Designing an antibody Fv against an exonuclease S1 domain

The target comes from an RNase II-type exonuclease C-terminal S1 domain-containing protein of Rhodanobacter thiooxydans, and may be a single domain of it.

Target sequence: MLAPRVGEVFNGAIVEVGHDDPGKGTVIVRDPAVEASVSGAASLPLGADVRVSLVEADPVRRVTRFALAG

The binder is an antibody Fv, numbered sequentially along each chain.

Starting design: VH: EVKLVESGGGLVKPGGSLKLSCAASGFTSNRFGMSWIRQTPEKRLEWVATIFGTRGYTYYPDSVKGRFTISKDNARNTLYLQMSSLRSGDTALYYCTREVFGEGYMDVWGQGTTVTVSS VL: DVLMTQTPLSLPVSLGDQASISCRSSQSLDEFFVDNYLEWYLQKPGQSPKLLIYKVSNRASGVPDRFSGSGSGTDFTLKISRVEAEDLGVYYCFQASLTFRTFGSGTKLEIK

Computed backbone of the complex, before any changes:
């Protein structure tokens, strides 16, 4: 039920950071509870509470992506 | 009916280990977070551990980090707390709780199991 | 980490009084989270804690409307418009994030 919420900001936590690209990783979003890809401008703060914006949600293509939000 | 029942508490010496269990019934969805909360003899409530997410991400306060491990057996619908290097300050009533998905609050609490760390 | 300070620690009342309990966070919750995950729990004697209020002002299912929560930033309040005997016990405020959780020290509501 995320597709209509593209552009919204959510509370999340960074749970994984890419080995080769510290600006990419995995976020857990609390409300709704979603585990998905996330990207940032520099490096993601592993283990931190963050705010993230939903930038893409397509259940047909099975794509859900977030970006760090200020 | 959702129900949580803790067990495994007891008396243990400082430096010892103990494993707590929390049997869950009435729900099988892993859309919930699960936590251990303890209540000290002074009646303070202290968060101890949380397991959340499909891959079972875990979080702990500094006071227990490295000594306690939360885990979950989905097949048995049971939450565990492995405690090691126990100290007198770990003496408490240990509650198991369920955190409601998306809302982030603890809607179900068990009755608790008592851990006493004493020489 | 967010620390939660409750006042008063003890609140003696007569039945039918209005009661007000305060909770202050060490950091502004509005600046830190999209939604404020500030909650209130009641622990009656001999029982496990039970949720009263979540996200500052939402009453949990079955909680009477004499309980109300309010606040923002660093200052949060639980009010009971008319205290009944079933309301006696210890009230805890609680802040949760995904990675950390903190209880207040508790406020004991008791008959004077």

The target site is mostly strands, plus a loop from D31 to A33. It mixes nonpolar residues such as V15 and I28 with charged ones, including E16, R30, D31, E35 and D49. All structures and changes in binding described here come from computation, not experiment. Each mutant is built from, and compared with, the baseline: the best design so far.

What happens with four light-chain substitutions: F to L at position 32, F to G at 33, D to S at 35 and A to S at 96? F32 packs against target D49 and F33 against N11, D35 lies near the like-charged D31, and A96 makes a backbone hydrogen bond to R30.

Prediction: Binding is about unchanged, and the baseline stays. Light-chain L32 and S35 have no steady contacts, G33 makes a backbone hydrogen bond to target N11, and S96 adds a bond to R30. Some neighboring contacts disappear, so gains and losses may cancel.

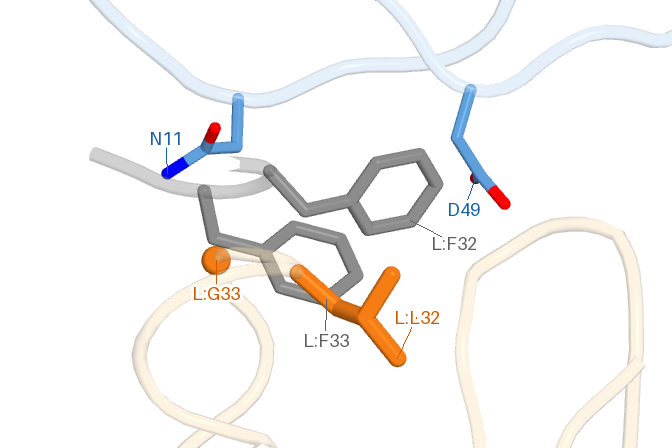
Light-chain F to L at 32 and F to G at 33 near target N11 and D49, with old side chains gray, new ones orange and target residues blue. Dashes in these pictures mark polar contacts in a single prediction; the text goes by what most predictions agree on, which may be fewer bonds.

What about Y to K at heavy-chain position 57? This tyrosine rests on target V15, I28 and E35 and hydrogen-bonds to E16 and E35.

Prediction: The mutant is a poorer predicted binder, cannot be placed reliably and is dropped. Lysine complements the glutamates' charge, but probably cannot replace a ring that packs while holding a hydroxyl in position.

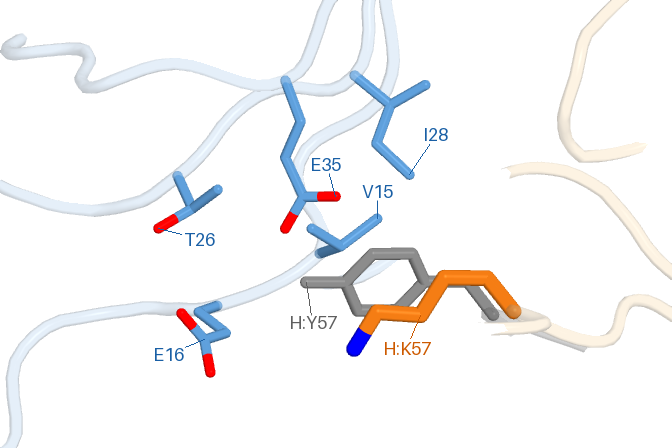
Heavy-chain Y to K at 57, with target V15, E16, T26, I28 and E35.

How does F to Y at light-chain position 32 fare, where the ring lies against target D49?

Prediction: It scores about the same and is not kept. The tyrosine only grazes target N11 and R51, suggesting that the original contact contributes little.

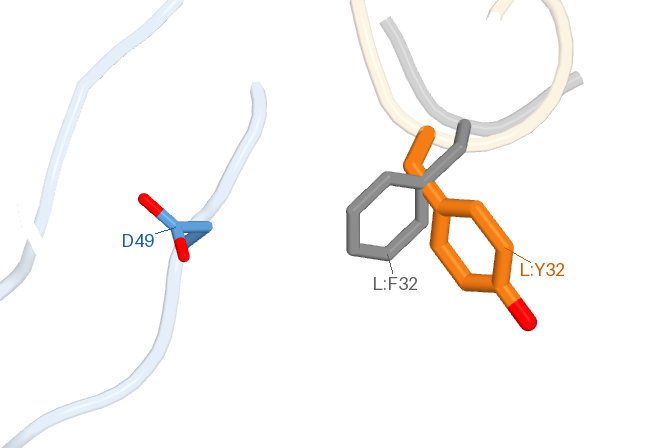
Light-chain F to Y at 32, with target D49.

What follows from T to S at heavy-chain position 54, whose backbone and side chain both hydrogen-bond to target E35?

Prediction: The modelled interface improves, and this becomes the baseline. Serine keeps both bonds. The contacts do not explain the gain, though losing the methyl group may ease the fit.

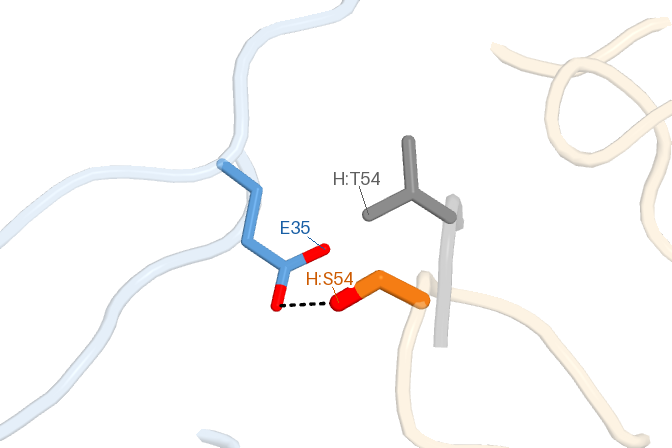
Heavy-chain T to S at 54, with target E35.

Consider heavy-chain S to E at position 54, Y to H at 57 and G to E at 104, with light-chain F to P at 32. S54 bonds to target E35, Y57 engages V15, E16, I28 and E35, G104 brushes R30, and F32 packs against D49. What results?

Prediction: The mutant badly underperforms in silico, has no dependable pose and is discarded. A glutamate beside target E35 and the loss of the tyrosine are plausible causes, but neither is isolated here.

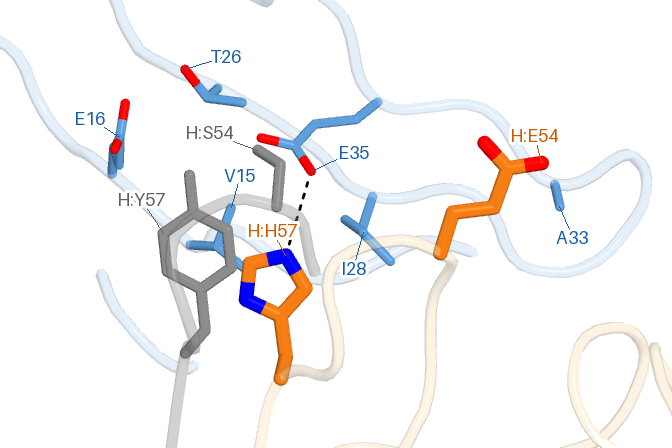
Heavy-chain Y to H at 57 and S to E at 54, with target V15, E16, T26, I28, A33 and E35.

What does Y to W at heavy-chain position 59 do, where tyrosine touches target G47?

Prediction: This is expected to be a stronger binder and is carried forward. Tryptophan packs against target V15 and I28, while light-chain L98 gives up its I28 contact. The broader ring probably covers this nonpolar patch better.

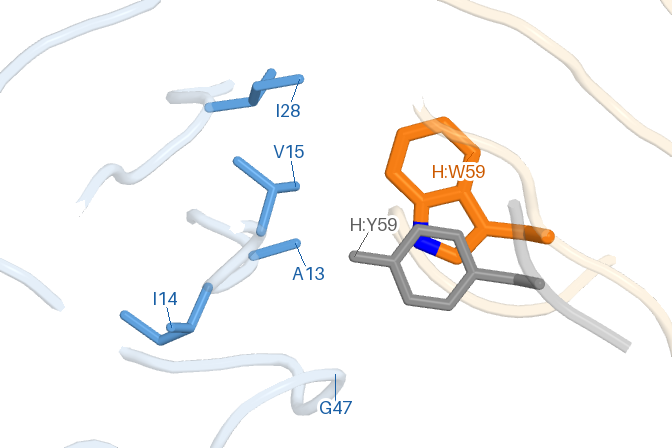
Heavy-chain Y to W at 59, with target A13, I14, V15, I28 and G47.

How about T to L at light-chain position 99? The threonine both packs against and hydrogen-bonds to target D49.

Prediction: The modelled interface deteriorates sharply, so threonine stays. Leucine contacts target A13 and G47 and makes a backbone bond to D49, but it has no hydroxyl, and light-chain S97 and L98 lose their D49 bonds too. New packing apparently cannot repay that loss.

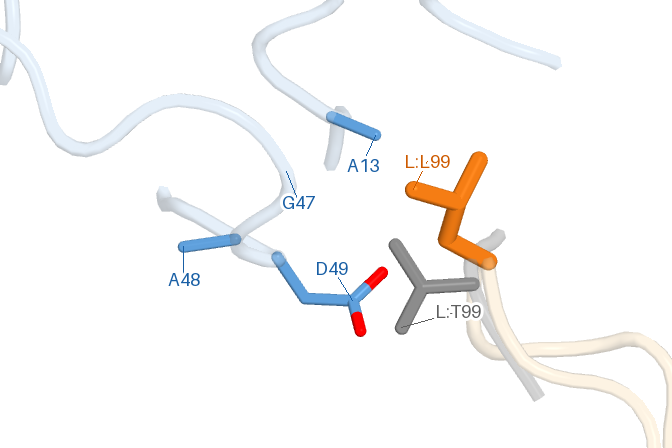
Light-chain T to L at 99, with target A13, G47, A48 and D49.

What comes of K to R at light-chain position 55, which forms a salt bridge with target D31?

Prediction: The two are about level, and lysine remains. Arginine makes the same bridge, so either positive side chain seems to serve.

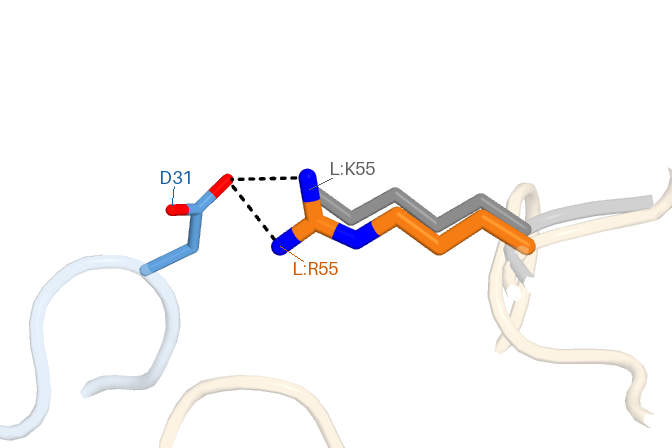
Light-chain K to R at 55, with target D31.

What does A to S at light-chain position 96 do alone? The alanine's backbone hydrogen-bonds to target R30.

Prediction: The mutant is superior by the score and becomes the baseline. Serine keeps that bond and adds a side-chain bond to R30, while light-chain T99 gains a backbone bond to D49. The small hydroxyl likely helps secure the arginine, a benefit not apparent in the earlier combination.

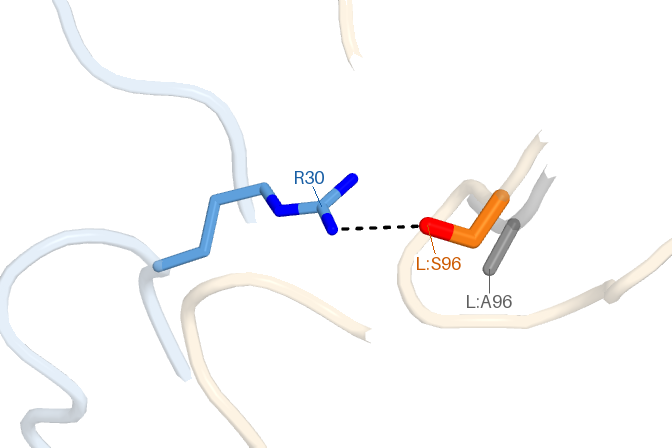
Light-chain A to S at 96, with target R30.

What is the effect of V to D at heavy-chain position 100, which has no steady target contact?

Prediction: There is little change, and the mutant is set aside. Aspartate also stays clear of the target. Heavy-chain E99 and F101 gain bonds to target R30, but light-chain R101 now sits near that like charge, perhaps offsetting them.

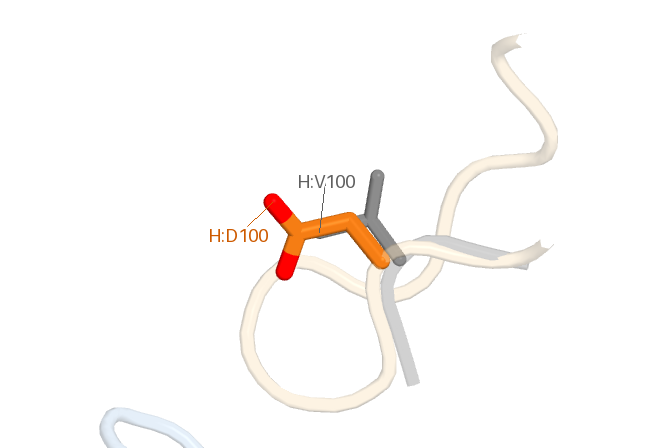
Heavy-chain V to D at 100, with no target residue close enough to draw.

How does T to R at light-chain position 99 compare? Threonine now holds target D49 through packing and both backbone and side-chain hydrogen bonds.

Prediction: It is a far poorer predicted binder and is rejected. Arginine packs against target A48 without bridging to D49, and light-chain V34 loses its packing on V9, F10 and N11. Opposite charge seems no substitute for a short, well-placed hydroxyl.

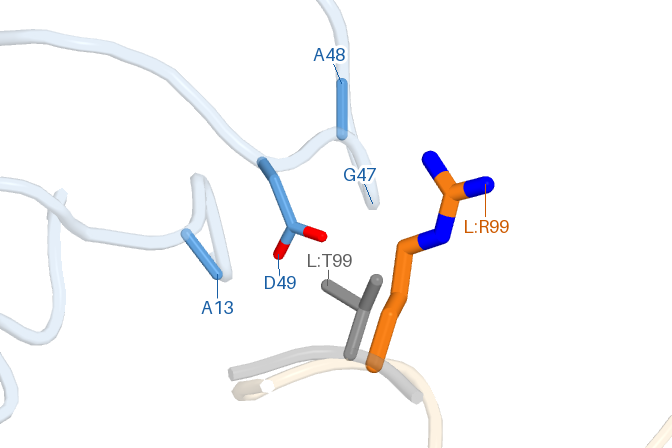
Light-chain T to R at 99, with target A13, G47, A48 and D49.

Take heavy-chain G to S at position 56, V to D at 100 and F to I at 101, plus light-chain F to I at 33. The first two have no steady contacts, F101 lies against target I28, and F33 against N11. How do they fare together?

Prediction: The mutant outperforms in silico, and all four substitutions enter the baseline. Heavy-chain S56 and D100 stay out of contact, while I101 packs against target A33 and makes a backbone bond to R30. Light-chain I33 moves to D49, and F32 takes over from V34 on V9, F10 and N11. This repacking may explain the gain, but no single substitution can be credited.

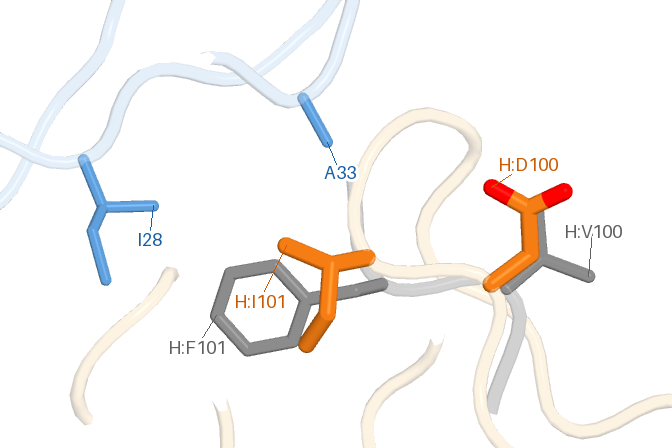
Heavy-chain F to I at 101 and V to D at 100, with target I28 and A33.

What about Y to W at light-chain position 37, which packs against target R30 and hydrogen-bonds to D31?

Prediction: Binding looks much the same, and tyrosine stays. Tryptophan packs against both residues, possibly making up for the lost hydrogen bond.

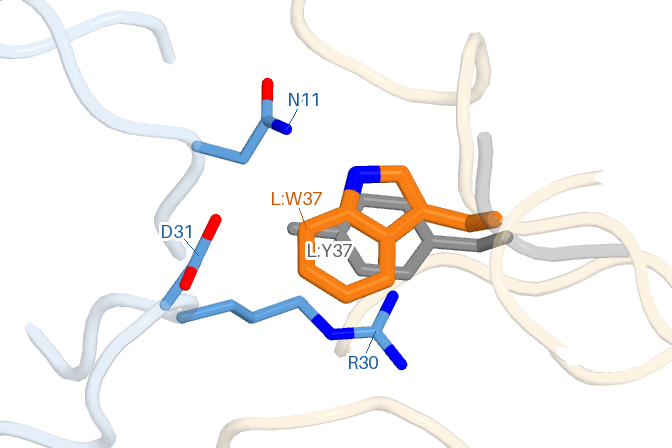
Light-chain Y to W at 37, with target N11, R30 and D31.

What happens with G to H at heavy-chain position 104, where glycine only skims target R30?

Prediction: The mutant is expected to be a much weaker binder, yields no trustworthy pose and is dropped. The loop may need glycine's flexibility, or may lack room for a side chain.

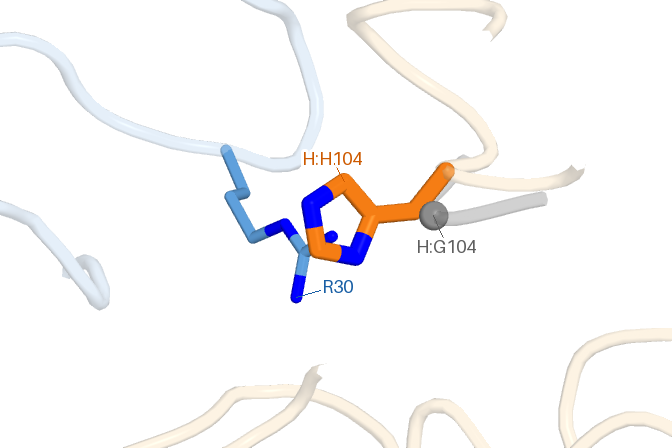
Heavy-chain G to H at 104, laid onto the earlier design's pose, with target R30.

How does T to I at light-chain position 99 do, given threonine's packing and hydrogen bonds with target D49?

Prediction: It is markedly inferior by the score and is not kept. Isoleucine packs against target G47, A48 and D49 without bonding to them, and heavy-chain bonds to E16 and D31 vanish. Since isoleucine shares threonine's branching, the hydroxyl is again the likely requirement.

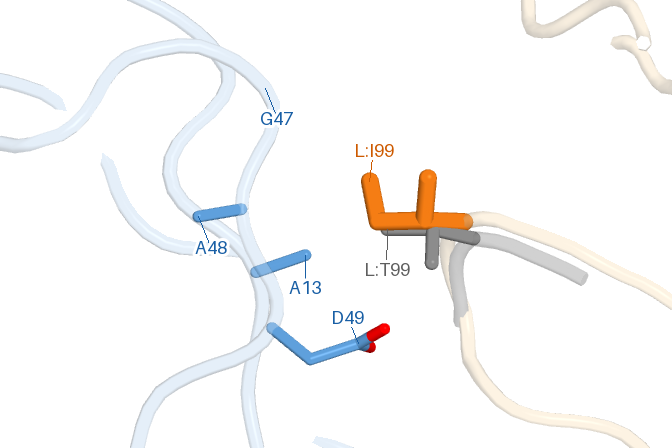
Light-chain T to I at 99, with target A13, G47, A48 and D49.

Consider heavy-chain R to Y at position 55, G to M at 102 and E to N at 103, with light-chain T to D at 99. R55 bridges to target E16, G102 bonds backbone to backbone with D31, E103 lies near that same acid, and T99 holds D49. What follows?

Prediction: The modelled interface deteriorates severely, leaving no credible pose, and the baseline stands. Removing a salt bridge and putting an aspartate beside target D49 could both hurt, but their shares cannot be separated.

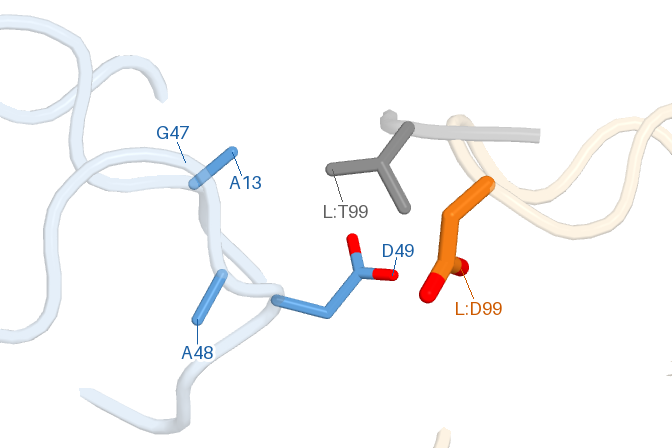
Light-chain T to D at 99, laid onto the earlier design's pose, with target A13, G47, A48 and D49.

What does I to D at light-chain position 33 do, where isoleucine rests against target D49?

Prediction: The mutant underperforms in silico and is discarded. Aspartate hardly reaches target N11 and R30, light-chain F32 loses V9 and F10, and light-chain D35 comes near target D31. Added negative charge near D49 probably displaces the loop.

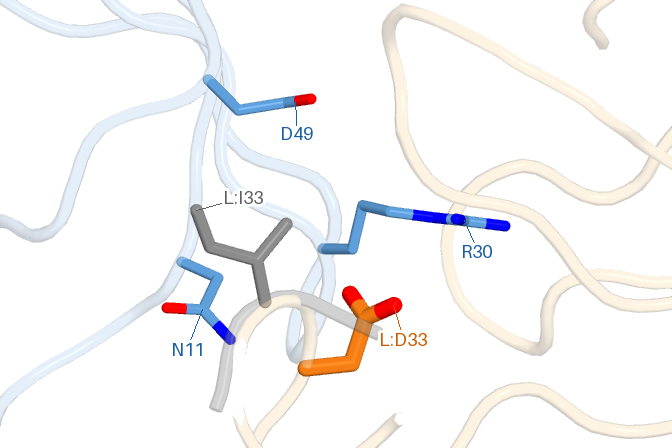
Light-chain I to D at 33, with target N11, R30 and D49.

How does F to Y at light-chain position 32 fare in this setting? The phenylalanine now packs against target V9, F10, N11 and R51, with a backbone bond to N11.

Prediction: Again the score is about even, and phenylalanine remains. Tyrosine keeps the V9 and R51 packing and the backbone bond, and its hydroxyl finds no evident partner.

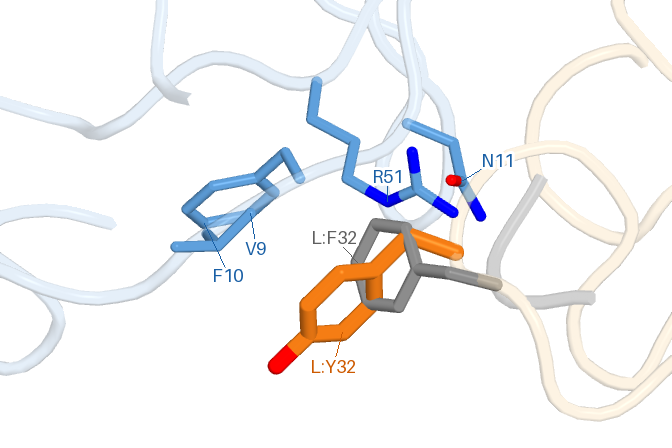
Light-chain F to Y at 32, with target V9, F10, N11 and R51.

The best design overall carries heavy-chain S54, S56, W59, D100 and I101 with light-chain I33 and S96. It is a far better predicted binder than the start, and its interface is modelled with confidence.

Final design: VH: EVKLVESGGGLVKPGGSLKLSCAASGFTSNRFGMSWIRQTPEKRLEWVATIFGSRSYTWYPDSVKGRFTISKDNARNTLYLQMSSLRSGDTALYYCTREDIGEGYMDVWGQGTTVTVSS VL: DVLMTQTPLSLPVSLGDQASISCRSSQSLDEFIVDNYLEWYLQKPGQSPKLLIYKVSNRASGVPDRFSGSGSGTDFTLKISRVEAEDLGVYYCFQSSLTFRTFGSGTKLEIK

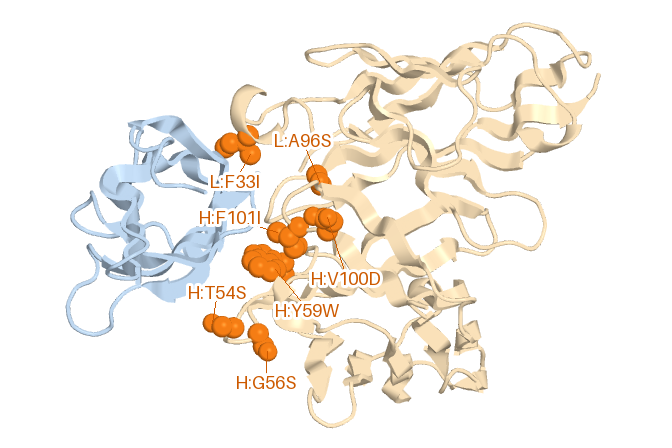
The final complex, with the target pale blue, the binder pale orange and side chains that differ from the start as orange spheres.

For this target, the predictions favor small hydroxyl side chains against charged residues: light-chain T99 at D49, light-chain S96 at R30 and heavy-chain S54 at E35. They favor large aromatics over target V15 and I28, namely heavy-chain W59 and Y57, the latter also bonding to E16 and E35. Salt bridges from heavy-chain R55 to target E16 and heavy-chain E99 to R30 are retained, though neither is tested alone. Light-chain 55 accepts K or R, while light-chain 32 takes F or Y, and 37 takes Y or W.

The predictions argue against bulky replacements lacking a hydroxyl at light-chain 99, lysine at heavy-chain 57, histidine in place of heavy-chain G104, and an acid at light-chain 33 near target D49.